The target is thioredoxin from Rhodopirellula.

Target sequence: MEEDKPLMVVVGAPWCPACETLKKTTIANMQNSGELDGVSVALVDRDAEPELAKTLMENEKMIPQIILYSKTEDGRWSRRKLTGYQPVQPVRSLIKRVTATLGRG

Starting nanobody, numbered sequentially rather than by an antibody scheme: QVQLQESGGGLVQAGGSLRLSCAASGSISSIVVMGWYRQAPGKEREQVAGIDISGYTSYADSVKGRFTISRDNDTVYLQMNSLKPEDTAVYYCAAYVLGRNSGSLRLNYWGQGTQVTVSS

Computed backbone of the complex, before any changes:
């Protein structure tokens, strides 16, 4: 497995048009441009994995949700979340925030 | 890949406490969420509690306030207080793991289960 790469978890459902749009436009565009090469991406179907989704979604019921896990300098994992449909720019900004704190170079 | 081993089950009187442990080994760095599930005879398996790699927790309503999930590195615990006969079940540890293909989340490692019996 990839050791300490950020992990993006996208929670949605197949009946959710905004979830499909997020996957087919925002996520696909960022994958094609290479912006997600340093990020592990996992898709979660809320209805197929309701117990997993309960932990991931907390008290927020809106889908889709984008949850970004990143390992901080002290070795702990933190998470950041966007709820609802997102175009590329907010997702890009989220990734840059966590990769800027990890990257030194 | 991931091996899960539960311990800490047993017989206890109503009102008592037990602490379950789940030791994970193998490819544990890929675990995203761990949880405790239980199944009573004749009933469907249900989630009791979950914890993600960042420390966020969730609980079933039936155990909220009585049970506490926690994690220390590769071991997950379930502290069960104020136990009731209705808590009698086989308790399973489960792990949700990122699959090799990052386009999908391949989750479902289970322990063998540990029996908890609460007498009235």
């Amino acid at each position: 497995m990839e050791e300490d790469k950020p992990l993006m978890v996208v929670v949605g459902a197949p009946w959710c048009p905004a979830c499909e749009t997020l996957k087919k436009t925002t996520i696909a565009n960022m994958q094609n441009s290479g912006e997600l090469d340093g990020v592990s991406v996992a898709l979660v179907d809320r209805d197929a994995e309701p117990e997993l989704a309960k932990t991931l979604m907390e008290n927020e019921k809106m889908i889709p949700q984008i949850i970004l896990y990143s390992k901080t300098e002290d070795g702990r994992w933190s998470r950041r979340k966007l709820t609802g449909y997102q175009p590329v720019q907010p997702v890009r900004s989220l990734i840059k925030r966590v990769t800027a704190t990890l990257g030194r170079g | 890949q991931v091996q899960l081993q539960e311990s800490g089950g047993g017989l206890v009187q109503a009102g008592g406490s037990l602490r379950l442990s789940c030791a994970a080994s193998g490819s544990i760095s890929s675990i995203v969420v761990m949880g405790w599930y239980r199944q009573a005879p004749g009933k469907e398996r249900e989630q009791v509690a979950g914890i993600d790699i960042s420390g966020y927790t969730s609980y079933a309503d039936s155990v909220k306030g009585r049970f506490t999930i926690s994690r220390d590195n590769d071991t997950v615990y379930l502290q069960m207080n104020s136990l009731k006969p209705e808590d009698t079940a086989v308790y399973y540890c489960a792990a949700y793991v990122l699959g090799r293909n990052s386009g999908s989340l391949r989750l479902n490692y289970w322990g063998q289960g540990t029996q908890v019996t609460v007498s009235s």

All structures and binding effects here are computed predictions, not measurements.

## Candidate 1: S30T, I53V, S54R

For S30T, I53V and S54R together, the model predicts impaired binding. The binder's Thr30 gains contact with target Trp77, and the smaller Val53 still rests against target Tyr69 and Trp77. Binder Arg54 hydrogen-bonds to the Trp77 backbone but gives up serine's contacts with target Tyr69 and Ser78, which may be a poor trade. The starting design remains the current lead.

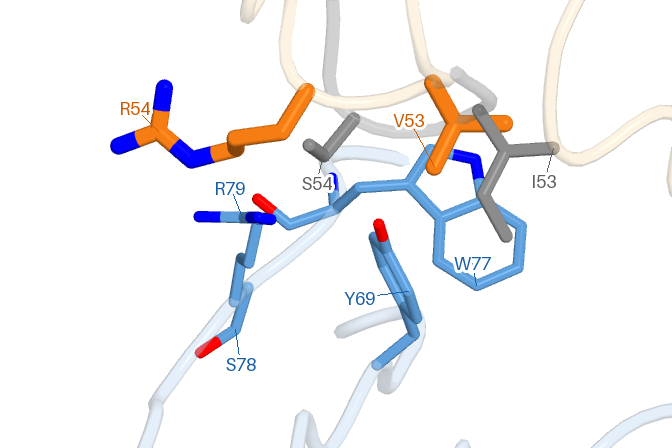
S54R and I53V beside target Tyr69, Trp77, Ser78 and Arg79, with old side chains gray, new ones orange and target residues blue. In every panel, a dashed line is a polar contact in that particular model; only those that persist from model to model count as bonds in the text.

## Candidate 2: G50R, Y96I, G103S

The variant with G50R, Y96I and G103S is expected to associate far less readily than the current lead. The binder's Arg50 makes hydrogen bonds to target Thr55 and the Glu51 backbone, and its Ile96 still meets target Leu52. However, the nanobody shifts, and its position 103 loses a backbone hydrogen bond to target Val41. Fitting arginine into a glycine's space may contribute to that movement.

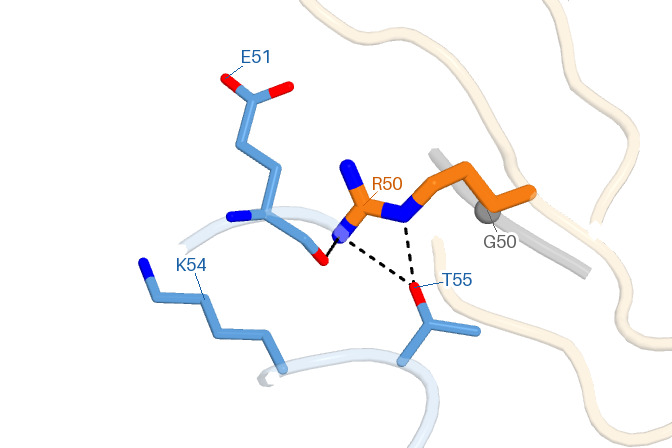
G50R with target Glu51, Lys54 and Thr55.

## Candidate 3: S30F, D52N

With the current lead as the baseline, S30F and D52N lower predicted affinity. The binder's Phe30 reaches target Leu7 and Trp77. Its neutral Asn52 hydrogen-bonds to target Glu58 and the Thr55 backbone, but lacks aspartate's salt bridge to target Arg79 and hydrogen bond to Tyr69. Either change could be responsible.

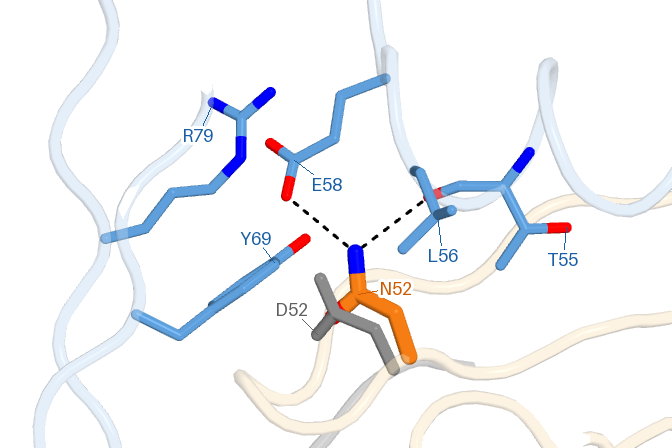
D52N among target Thr55, Leu56, Glu58, Tyr69 and Arg79.

## Candidate 4: S30N, L105I

The prediction for S30N with L105I is improved binding. Binder Asn30, like serine, only grazes target Met1. Binder Ile105 keeps leucine's contacts with target Ala42 and Val44 and adds Val9 and Leu52, suggesting that its different branching fits this hydrophobic patch better. Both changes are carried forward.

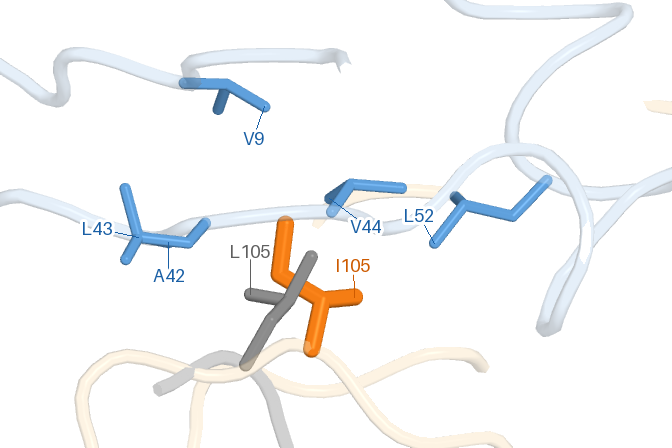
L105I with target Val9, Ala42, Leu43, Val44 and Leu52.

## Candidate 5: G50N, Y96L

With G50N and Y96L, the nanobody is predicted to associate much less readily than the current lead. Its Asn50 gains a hydrogen bond to target Thr55, while its Val33 loses contact there. Binder Leu96 still touches target Leu52, though perhaps it cannot replace tyrosine's broad ring. The contacts do not explain so large a drop.

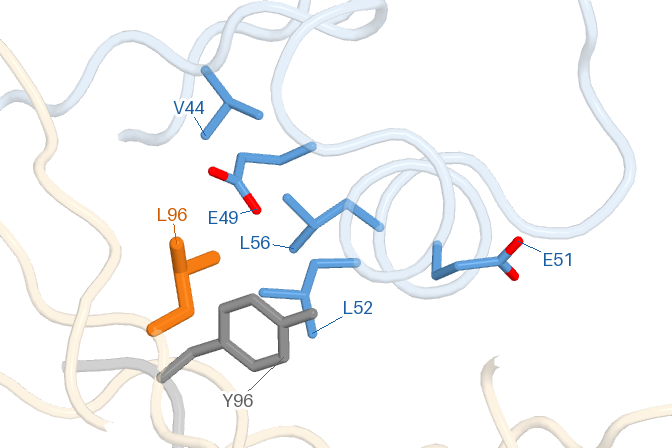
Y96L near target Val44, Glu49, Glu51, Leu52 and Leu56.

## Candidate 6: I53F, S54G, Y56T

Relative to the current lead, I53F, S54G and Y56T reduce computed affinity. The binder's Phe53 adds contact with target Leu7, and its Thr56 hydrogen-bonds to target Arg79. Without a side chain, binder Gly54 largely lets go of target Tyr69, Trp77, Ser78 and Arg79, a loss that may outweigh those gains.

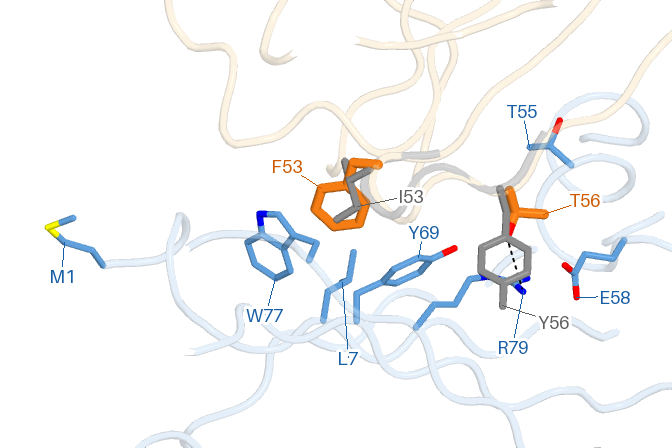
Y56T and I53F with target Leu7, Glu58, Tyr69, Trp77 and Arg79.

## Candidate 7: G50F, Y56S, L98F

Modelling G50F, Y56S and L98F gives weaker binding. Binder Phe50 adds bulk yet hardly reaches target Thr55, and binder Ser56 exchanges contact with target Arg79 for a hydrogen bond to Glu58. The binder's Phe98 extends from target Leu7 onto Val9 and Ala42. The idle ring at 50 may be a burden, but its effect is not isolated.

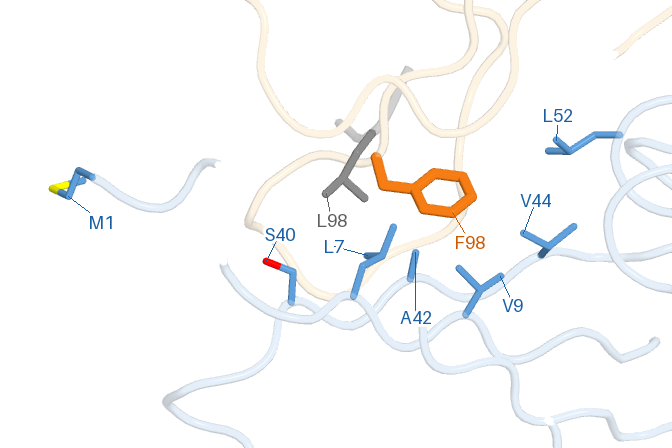
L98F beside target Leu7, Val9, Ala42 and their neighbours.

## Candidate 8: L98F, G103I

The L98F and G103I variant is predicted to bind less readily than the current lead. Binder Phe98 spreads onto target Val9, Ala42, Val44 and Leu52, and binder Ile103 lies against target Val41 and Leu43. Meanwhile, the binder's Ile105 loses Val9 and Ala42, so the new ring may be competing for surface that was already covered.

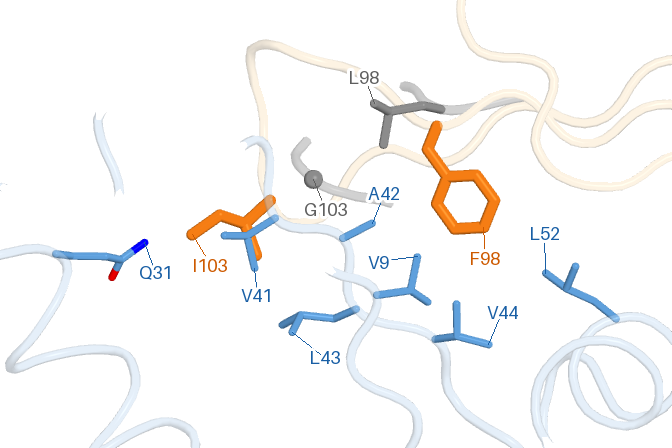
L98F and G103I with target Val9, Val41, Ala42, Leu43, Val44 and Leu52.

## Candidate 9: I51T, S58Q

Against the current lead, I51T and S58Q lower expected affinity. Binder position 51 stays on the margin of the interface. The longer Gln58 loses serine's hydrogen bond to target Thr55, and the neighbouring binder Tyr59 loses its backbone hydrogen bond to target Lys54. A short side chain at 58 probably lets this stretch sit close enough for both bonds.

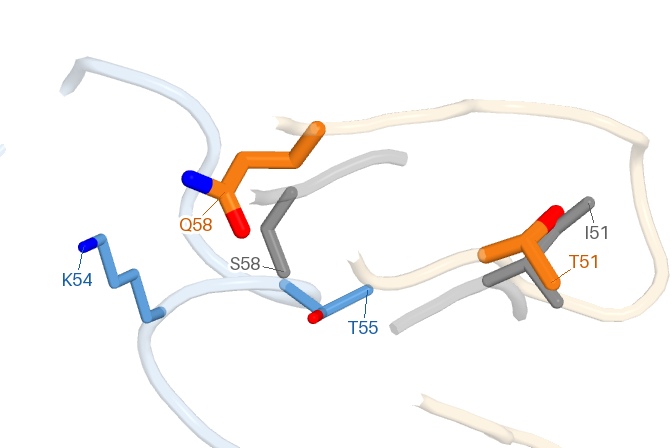
S58Q and I51T with target Lys54 and Thr55.

## Candidate 10: I53N, Y96E

For I53N and Y96E, the model predicts severely impaired binding. The binder's Asn53 leaves target Tyr69 and Trp77, its Glu96 leaves target Leu52, and the nanobody settles differently. Polar or charged groups are plausibly poor partners for these two largely nonpolar surfaces.

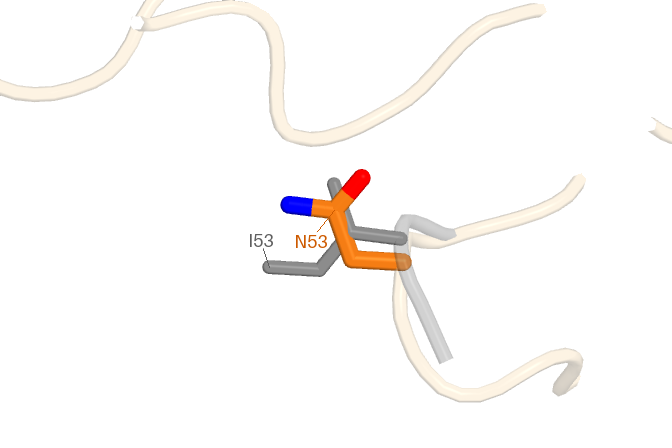
I53N, with the old binder overlaid on the new pose and no target residue close enough to draw.

## Candidate 11: I53W, Y56K

A nanobody carrying I53W and Y56K is expected to associate far less readily than the current lead. Its Trp53 keeps target Tyr69 and Trp77 and adds Leu7, while its Lys56 forms a salt bridge with target Glu58. These contacts look attractive and leave the result unexplained: extra interactions do not guarantee a better prediction.

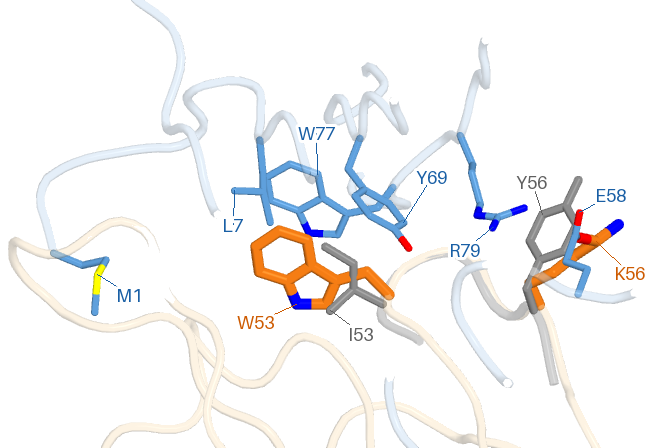
I53W and Y56K near target Leu7, Glu58, Tyr69, Trp77 and Arg79.

## Candidate 12: V33N, I53V

Compared with the current lead, V33N and I53V sharply lower predicted affinity. Binder Val53 retains the same aromatic partners. Binder Asn33 loses target Thr55 and puts a polar amide against target Leu52. Burying an amide without a hydrogen-bond partner is generally costly, which could account for part of the decline.

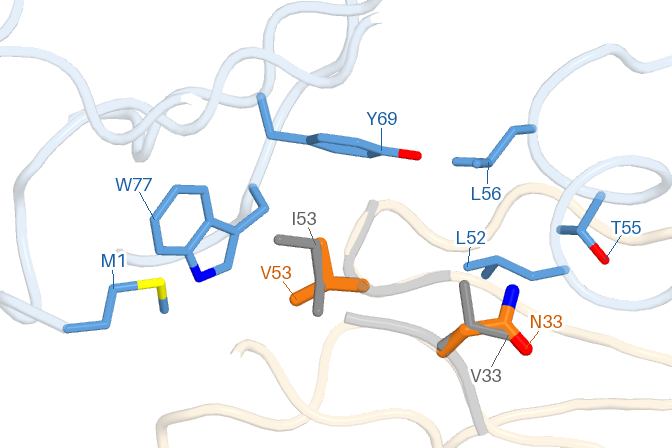
I53V and V33N with target Leu52, Thr55, Leu56, Tyr69 and Trp77.

## Candidate 13: Y56G, Y59L

The computed result for Y56G and Y59L is improved binding. Binder Gly56 gives up tyrosine's packing against target Glu58 and Arg79, while binder Leu59 preserves the backbone hydrogen bond to target Lys54. No new contact explains the gain, although glycine might let the loop relax. Both changes join the current lead.

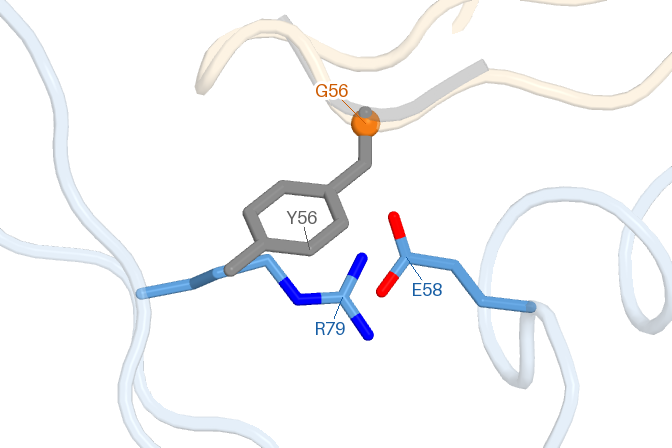
Y56G beside target Glu58 and Arg79.

## Candidate 14: T57I, I105V

The T57I and I105V variant is modelled to associate less readily than the current lead. Binder position 57 still only brushes target Glu58. Binder Val105 gains a backbone hydrogen bond with target Leu43 but loses isoleucine's packing against Val9, Ala42 and Leu52. One carbon shorter, valine may be too small for this patch.

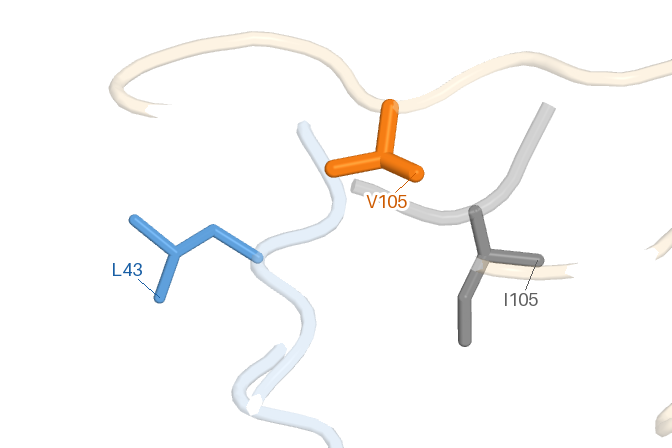
I105V near target Leu43, with the old binder overlaid on the new pose.

## Candidate 15: D52N, G103M, R106K

Taking the current lead as the baseline, D52N, G103M and R106K raise predicted affinity. Binder Met103 lays a flexible, nonpolar side chain on target Val41 and Leu43 while keeping the backbone hydrogen bond to Leu43. Binder Lys106, like arginine, makes no lasting contact.

The binder's Asn52 again trades the salt bridge with target Arg79 for hydrogen bonds to Glu58 and the Thr55 backbone, but here it also keeps the bond to target Tyr69. Since D52N was part of a setback in candidate 3, its value may depend on its surroundings, or the gain may come from the other changes. All three are kept.

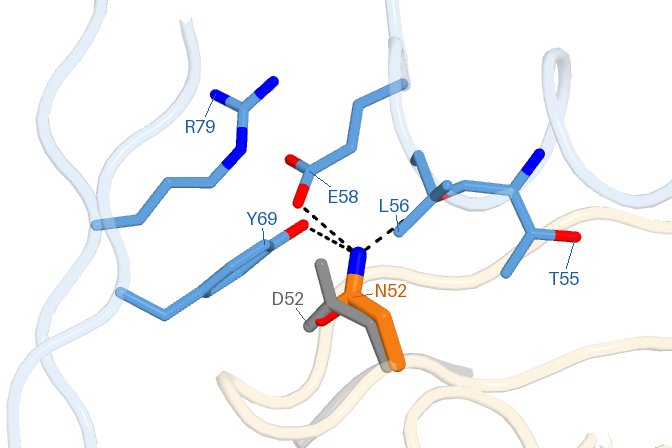
D52N with target Thr55, Leu56, Glu58, Tyr69 and Arg79.

## Candidate 16: V33F, S58Q

For V33F with S58Q, the model predicts much weaker binding. Despite its size, binder Phe33 loses contact with target Leu56. Binder Gln58 again lacks the hydrogen bond to target Thr55, and the bonds from binder Leu59 to target Lys54 and from binder Asn52 to target Tyr69 also vanish. The larger side chains may be prying a close fit apart.

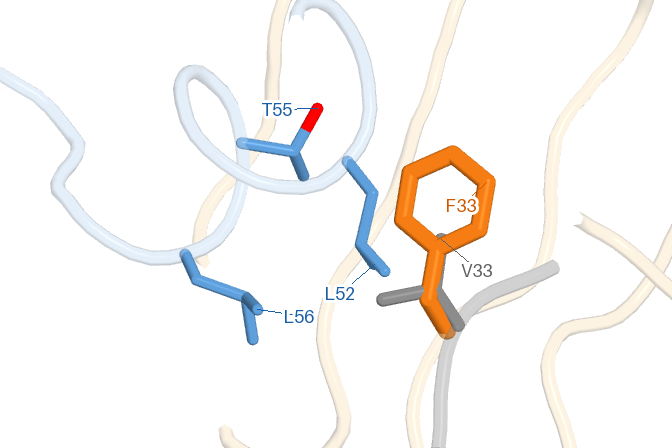
V33F against target Leu52, Thr55 and Leu56.

## The resulting design

Candidate 15 is the best overall, with a confidently modelled interface and far better predicted binding than the start. It carries S30N, D52N, Y56G, Y59L, G103M, L105I and R106K.

Final sequence: QVQLQESGGGLVQAGGSLRLSCAASGSISNIVVMGWYRQAPGKEREQVAGINISGGTSLADSVKGRFTISRDNDTVYLQMNSLKPEDTAVYYCAAYVLGRNSMSIKLNYWGQGTQVTVSS

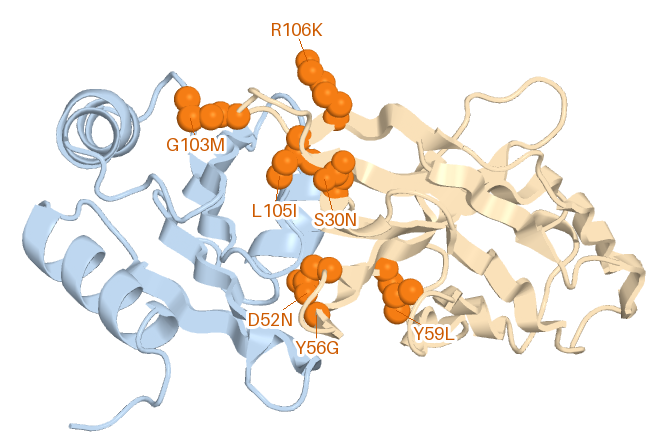
The whole final complex, with the target pale blue, the binder pale orange and side chains that differ from the start as orange spheres.

## What this target wants

Every candidate combines changes, so preferences at single positions are inferences. The predictions favor well-fitted hydrophobic side chains in the binder's CDR3 loop: isoleucine at 105 against target Ala42 and Leu52, methionine at 103 along target Val41 and Leu43, tyrosine at 96 on target Leu52, and leucine rather than phenylalanine at 98. In the other loops, they favor a compact valine at 33 against the target helix bearing Leu52, Thr55 and Leu56, and isoleucine at 53 against target Tyr69 and Trp77.

For polar contacts, the predictions favor short side chains. Binder Ser58 bonds to target Thr55, beside the backbone bond from binder position 59 to target Lys54. Binder Asn52 can link target Thr55, Glu58 and Tyr69, and binder Ser54 sits against the target's aromatic pair. Binder position 56 appears to need no side chain at all.

The predictions argue against replacing the binder's Gly50, Ile53 or Tyr96, making position 33 bulky or polar, lengthening 58, or shortening 105. A new ring or salt bridge is no assurance of progress here, and added packing seems most useful when the neighbouring contacts survive.